# Minibinder mutations at a helical site on FliG

A lone histidine sits in the middle of a helical surface on the target, with a nonpolar patch on one side and charged side chains on the other. The target is the flagellar motor switch protein FliG C-terminal domain-containing protein from Leptospiraceae, and the binder is a 94-residue minibinder. Every structure and binding outcome described here is computed rather than measured.

Target sequence: MSGSEQVLEKLSQLSYFDNLALYYLCNETPPQTLALAFLQMDEKIAGSMLGVLDLQRRKYVHELMALQKDSAEESKKAAAEGLLLIADGLISRNLISKQGQYFFGTKK

Starting binder sequence: HRRRVLRMLRRILRKFKRAAKRLVRKHKRARRGKGGKKLRELQNEFQVDLNALQFKYTLQIMEVAVENGNLEDAHAAYNELDRLFGKAAADAAS

In silico complex, binder last:
Amino acid sequence: MSGSEQVLEKLSQLSYFDNLALYYLCNETPPQTLALAFLQMDEKIAGSMLGVLDLQRRKYVHELMALQKDSAEESKKAAAEGLLLIADGLISRNLISKQGQYFFGTKK
Amino acid sequence: HRRRVLRMLRRILRKFKRAAKRLVRKHKRARRGKGGKKLRELQNEFQVDLNALQFKYTLQIMEVAVENGNLEDAHAAYNELDRLFGKAAADAAS
């Protein structure tokens, strides 16, 4: 099982995040990292994540994606791994709670 | 050069508008007579699909702008796509 296949499996787990969990994740992730990671993602997952952001933040992330589209594959994979590490951090901090296969943002 | 960029951007917007309208019609047909959990599932499915369309076509707009060095026209097209996105969401809710 190569690192590429494991990253895609881990990224697919974001489809089980509720909107509050995605909101926490997007807020904790630098926009440059989001943009690079989104170039490796399924459109439905990336779209759902961008959908939790306001208009100006979505526009900025899309601009960064276009500017970074020809980035090295290693950079895109590193960004995707960084996104998953940030999500793991939110889970360990109990801002995101794993319940079976699903992940829920913790209301404050 | 700018005229060609504007034609490309307008084509992207037309494609999004048609795809979004198709998605609204599909959703309205699917929800007919539905309530409760099934309606909530269909509403979520529609929102995910609409978000995916917005993502796909917004990226195409920004790629055109970067490749042709015209971010001002791309930002205007982005704002129009956002307006069409909101209209599709409102149409689906009506």

The binder meets the target with its second and third helices. Each design makes one mutation in the template, the best design up to that point, and replaces it only by ranking higher.

## 1. D82P

Binder Asp82, in helix 3, rests against target Leu55 and forms a salt bridge with Arg58. With proline here, the design ranks lower than the starting template. No reliable bound arrangement emerges, probably because proline both removes the charge pair and disturbs the helix.

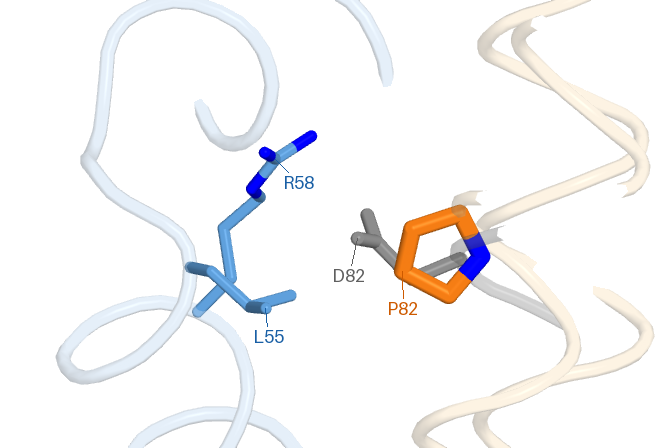
D82P beside target Leu55 and Arg58, with the old side chain in gray, the new one in orange and target residues in blue. These views use one predicted model apiece and draw its polar contacts as dashes; some don't hold up in repeat predictions, and the text doesn't count them.

## 2. L59S

Binder Leu59, in helix 2, lies against target Met65. The serine variant is a better predicted binder and becomes the template. Ser59 only grazes target His62 and Met65, so new contacts do not explain the gain. A smaller side chain may let the helix settle more comfortably.

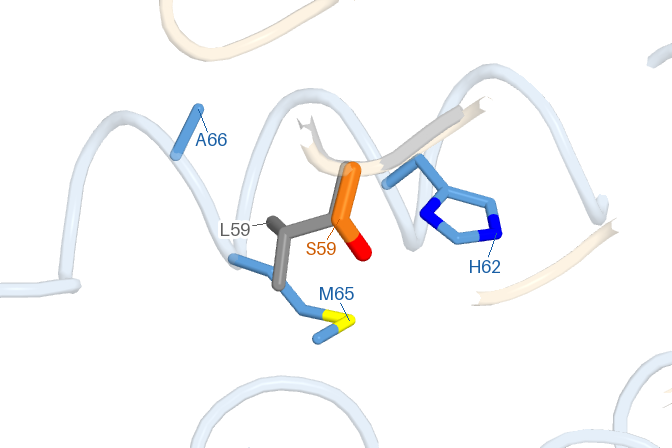
L59S with target His62, Met65 and Ala66.

## 3. Q54Y

Binder Gln54, in helix 2, makes glancing contact with target Arg58. On mutation to tyrosine, predicted affinity falls. Yet Tyr54 touches target Leu50 and Arg58 and hydrogen-bonds to the latter. Binder Thr58 and Tyr78 also gain hydrogen bonds to target His62, and Tyr78 gains one to the Arg58 backbone. These added contacts leave the decline unexplained.

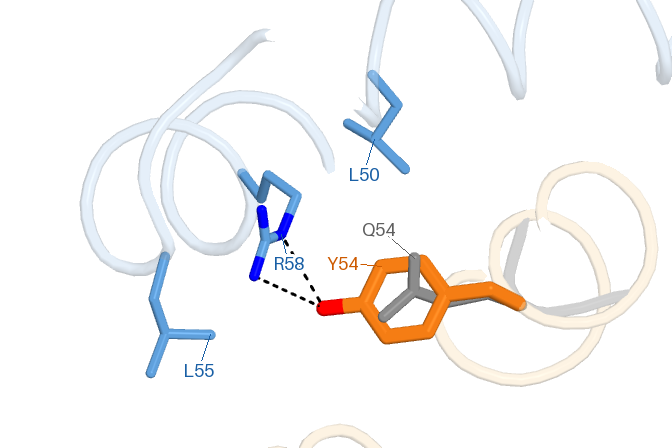
Q54Y with target Leu50, Leu55 and Arg58.

## 4. F55V

Binder Phe55, in helix 2, nestles among target Phe38, Glu43, Ala46, Gly47, Leu50, His62 and Met65. Valine in its place scores far below the template. The binder has no dependable placement, suggesting that valine, although nonpolar, is too short to fill this pocket.

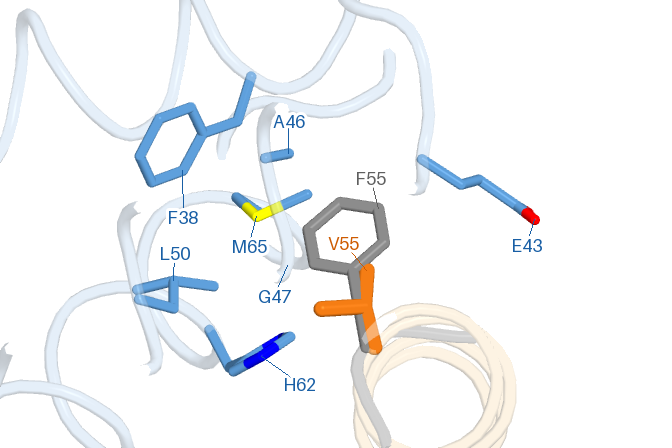
F55V laid onto the template's pose, with target residues including Phe38, Leu50 and Met65.

## 5. F55T

Threonine now replaces the binder's Phe55 ring in the same largely nonpolar pocket. The design is a much poorer predicted binder, with no well-defined complex. Threonine is about as short as valine, and its hydroxyl probably adds a cost on burial.

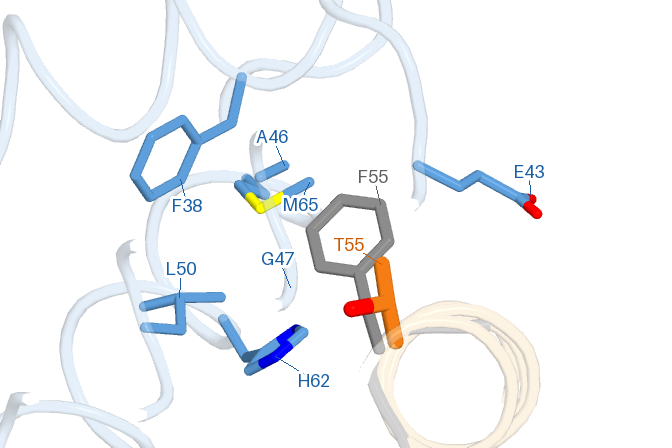
F55T laid onto the template's pose, near target Ala46, Gly47 and Leu50.

## 6. F55N

Asparagine takes the place of binder Phe55, whose contacts include target Phe38 and Leu50. Predicted affinity falls sharply, and the binding geometry is uncertain. An amide is flat, but it is likely too small and polar to stand in for a phenyl ring.

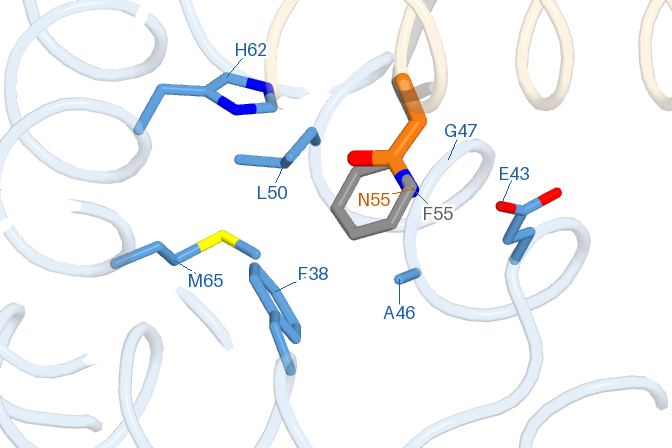
F55N superimposed on the template's pose, near target Phe38, Leu50 and His62.

## 7. Y78K

In the template, binder Tyr78 of helix 3 lies across target Leu55, Arg58 and Lys59 and hydrogen-bonds to Arg58. Lysine here is predicted to diminish binding. Lys78 keeps no consistent contact with the target, and binder Asp82 loses its salt bridge to Arg58. Repulsion from the target's two basic side chains is a plausible cause.

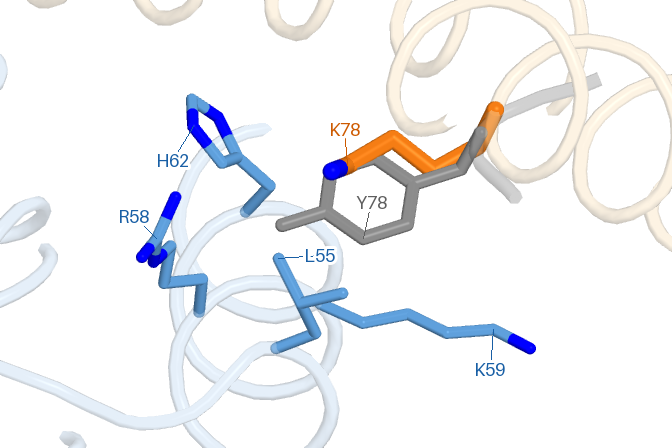
Y78K with target Leu55, Arg58, Lys59 and His62.

## 8. F55D

This mutation puts aspartate where binder Phe55 touches target Glu43, Met65 and the rest of the pocket. The design ranks far lower and cannot be placed on the target with confidence. Aspartate would leave much of the pocket empty while burying a negative charge near Glu43.

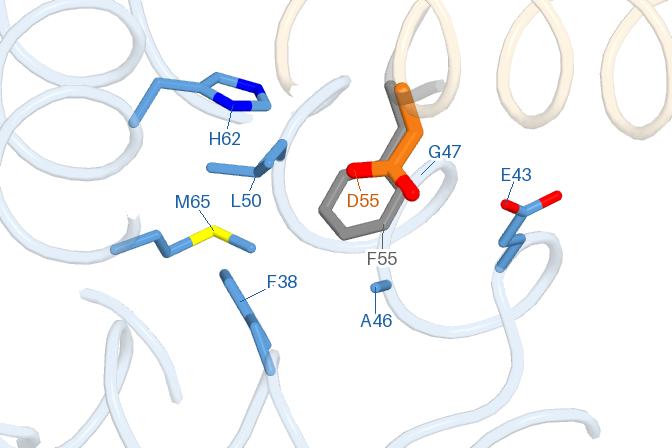
F55D laid onto the template's pose, near target Glu43, His62 and Met65.

## 9. Q54R

Binder Gln54, which only brushes target Arg58, changes to arginine. Predicted affinity rises greatly, and Q54R/L59S becomes the template. Arg54 lies against Arg58 despite their like charges. Target His62 gains hydrogen bonds with binder Thr58 and the Phe55 backbone, while binder Tyr78 gains one to the Arg58 backbone. Arginines can stack their flat guanidinium groups, which may contribute here. The hydrogen bonds are a doubtful explanation alone, since Q54Y gains two of the same ones.

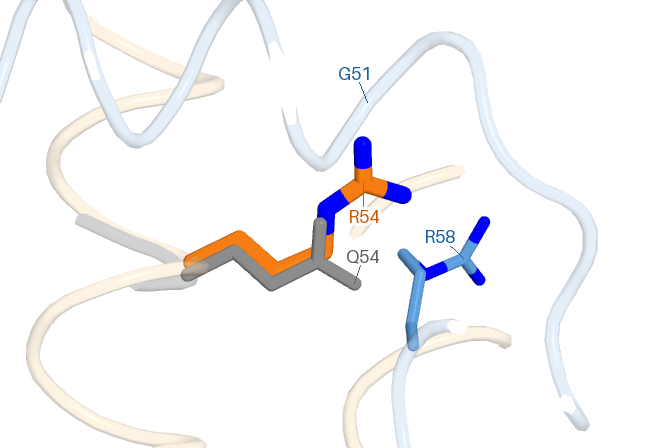
Q54R with target Gly51 and Arg58.

## 10. F55H

Binder Phe55 still occupies its pocket in the new template, with its backbone hydrogen-bonded to target His62. The histidine variant scores far below the template and yields no trustworthy complex. Aromatic character alone seems insufficient when the ring is smaller and more polar.

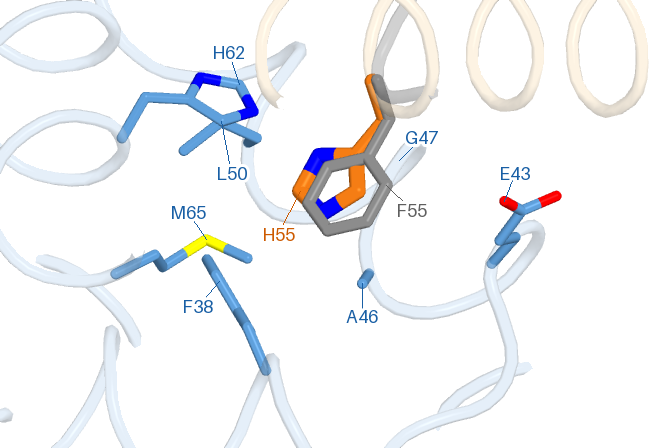
F55H superimposed on the template's pose, near target Phe38, Leu50 and His62.

## 11. A52K

Binder Ala52, in helix 2, sits against target Glu43 and Lys44. Lysine at this position makes a much poorer predicted binder, whose placement is unresolved. Although it could in principle pair with Glu43, its charge may repel Lys44 and upset that residue's salt bridge with binder Asp49.

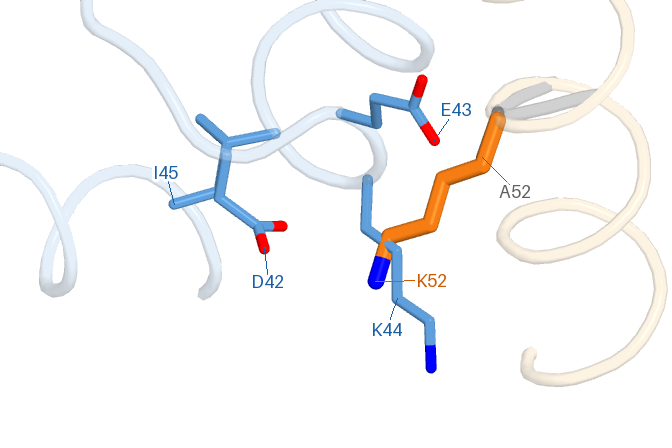
A52K laid onto the template's pose, with target Asp42, Glu43, Lys44 and Ile45.

## 12. D49L

Binder Asp49, in helix 2, forms a salt bridge with target Lys44. Substituting leucine is predicted to diminish binding severely. No convincing bound arrangement remains, which suggests that the charge pair helps hold this end of the interface.

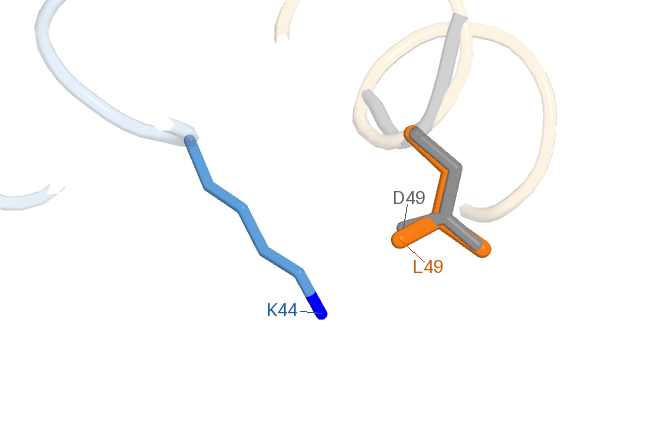
D49L laid onto the template's pose, with target Lys44.

## 13. V48H

Binder Val48, also in helix 2, leans on target Lys44. With histidine here, the design ranks lower. His48 hydrogen-bonds to target Ser48 instead, and the binder's Phe55 backbone loses its bond to target His62. The new polar contact apparently does not repay the lost packing.

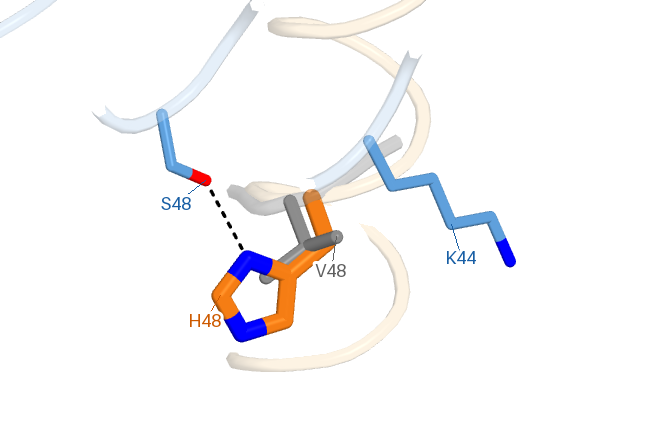
V48H with target Lys44 and Ser48.

## 14. V48R

Arginine replaces binder Val48 at the same contact with target Lys44. Predicted affinity falls steeply, and the binder finds no clear position. As with A52K, a positive charge beside Lys44 is a likely cause.

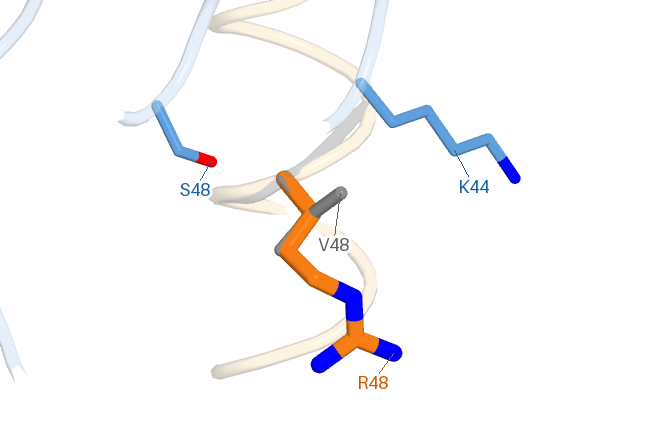
V48R superimposed on the template's pose, with target Lys44 and Ser48.

## 15. D82E

Binder Asp82, which touches target Leu55 and pairs with Arg58, is lengthened by one methylene to glutamate. The design scores far below the template, with no reliable binding geometry. Because the charge is unchanged, the result suggests that this position depends on aspartate's shorter reach.

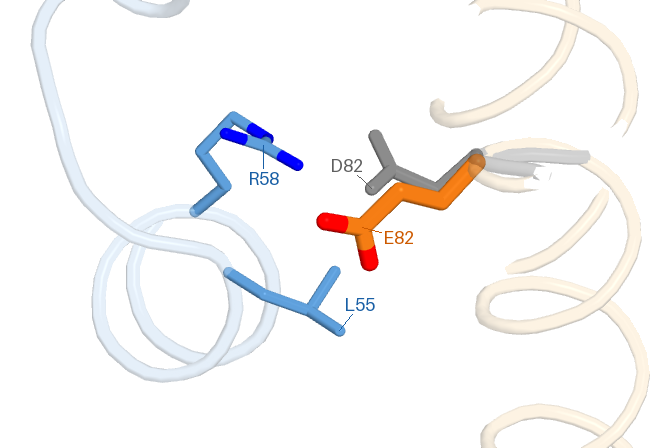
D82E laid onto the template's pose, with target Leu55 and Arg58.

## 16. Y78A

Binder Tyr78 now covers target Leu55, Arg58, Lys59 and His62, with hydrogen bonds to His62 and the Arg58 backbone. Alanine here is predicted to boost binding, and Q54R/L59S/Y78A becomes the template.

Ala78 touches only target Lys59, which also gains packing from binder Met62 and a hydrogen bond with binder His75. Target His62 loses its hydrogen bonds with binder Thr58 and the Phe55 backbone. Removing the ring may let the two helices close around Lys59. In that light, the decline with Y78K probably reflects the added lysine more than the missing tyrosine.

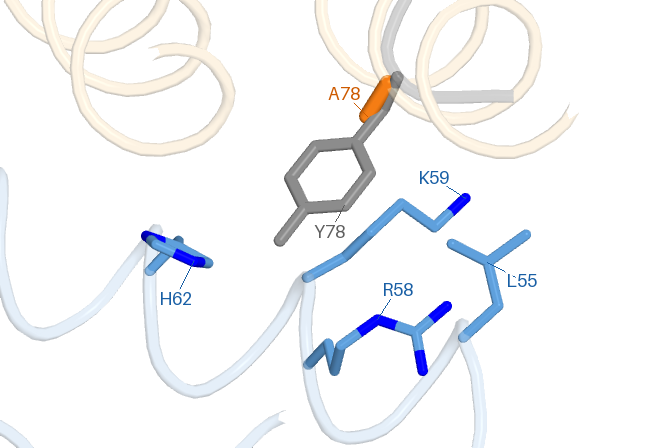
Y78A with target Leu55, Arg58, Lys59 and His62.

## 17. F55Y

Tyrosine adds a hydroxyl to binder Phe55, in the pocket lined by target Phe38, Leu50 and Met65. Predicted affinity is about the same, and the template keeps phenylalanine. Tyr55 retains all the pocket contacts except Phe38, so the six-membered aromatic ring appears to be the important feature.

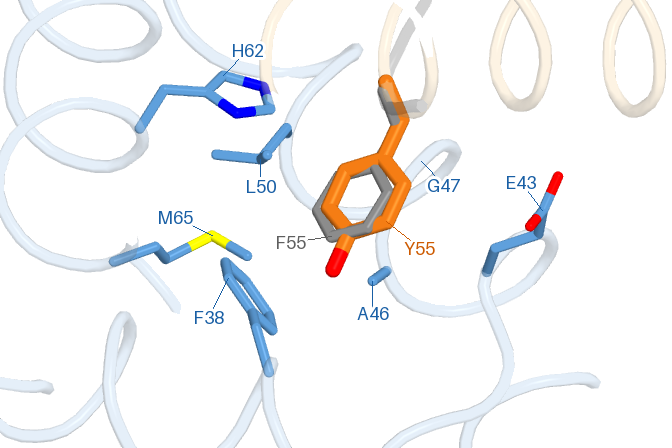
F55Y with target residues including Phe38, Leu50, His62 and Met65.

## 18. A52Y

Binder Ala52, against target Glu43 and Lys44, changes to tyrosine. The design ranks about level with the template and is not carried forward. Tyr52 touches the same residues, while binder Asn51 loses contact with target Gly47. This tolerance of bulk supports charge as the likely problem in A52K.

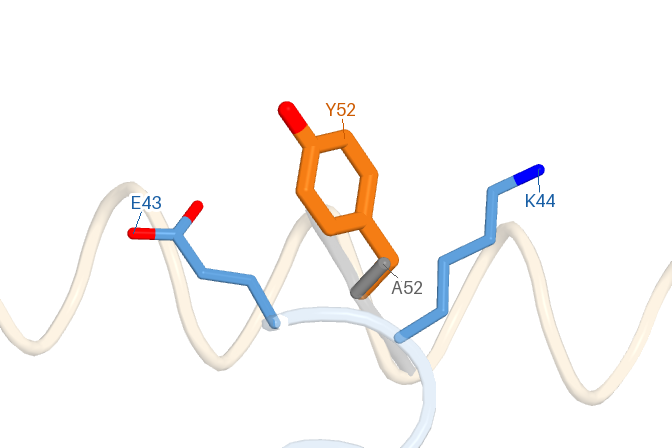
A52Y with target Glu43 and Lys44.

## 19. N79D

Binder Asn79, in helix 3, hydrogen-bonds to target Lys59. The aspartate variant is a comparable predicted binder, so the template stands. Asp79 forms a salt bridge with Lys59, but the cost of stripping water from the charged groups may cancel the added attraction.

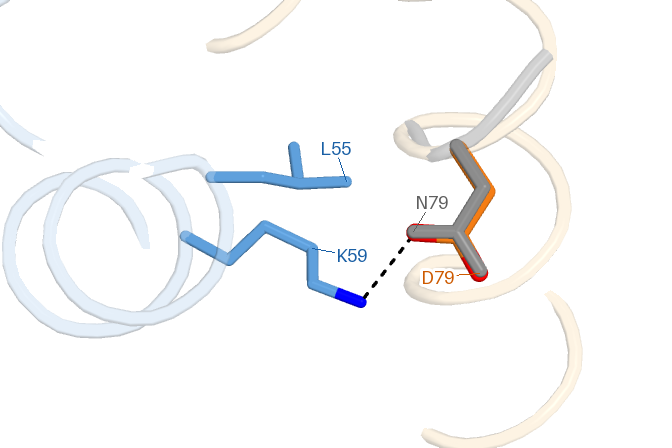
N79D with target Leu55 and Lys59.

## The resulting design and the target's preferences

The best design overall is Q54R/L59S/Y78A, design 16. It ranks far higher than the starting binder, and its interface is predicted with confidence.

Final binder sequence: HRRRVLRMLRRILRKFKRAAKRLVRKHKRARRGKGGKKLRELQNEFQVDLNALRFKYTSQIMEVAVENGNLEDAHAAANELDRLFGKAAADAAS

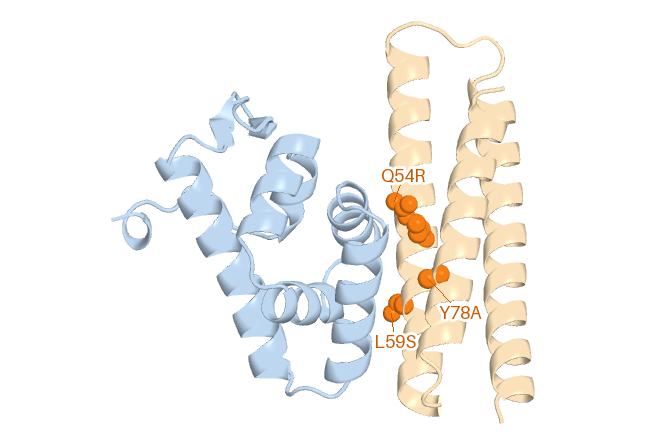
The whole final complex, with the target in pale blue, the binder in pale orange and the Q54R/L59S/Y78A side chains as orange spheres.

The predictions favor a six-membered aromatic ring at binder position 55, in the pocket around target Leu50, His62 and Met65. Phenylalanine and tyrosine serve about equally, whereas valine, threonine, asparagine, aspartate and histidine all rank far lower. On either side, they favor binder Asp49 paired with target Lys44 and binder Asp82 paired with target Arg58, where even glutamate is a poor substitute.

Elsewhere on the binder, the predictions favor valine at 48, arginine over glutamine or tyrosine at 54, and small side chains at 59 and 78, namely serine and alanine. Position 52 accepts alanine or tyrosine, and position 79 accepts asparagine or aspartate. They disfavor proline at 82 and positive charge at 48, 52 or 78, each of which faces a target lysine. Extra contacts alone are a poor guide, since predicted affinity falls when a well-connected tyrosine is added at 54 and rises when one gives way to alanine at 78.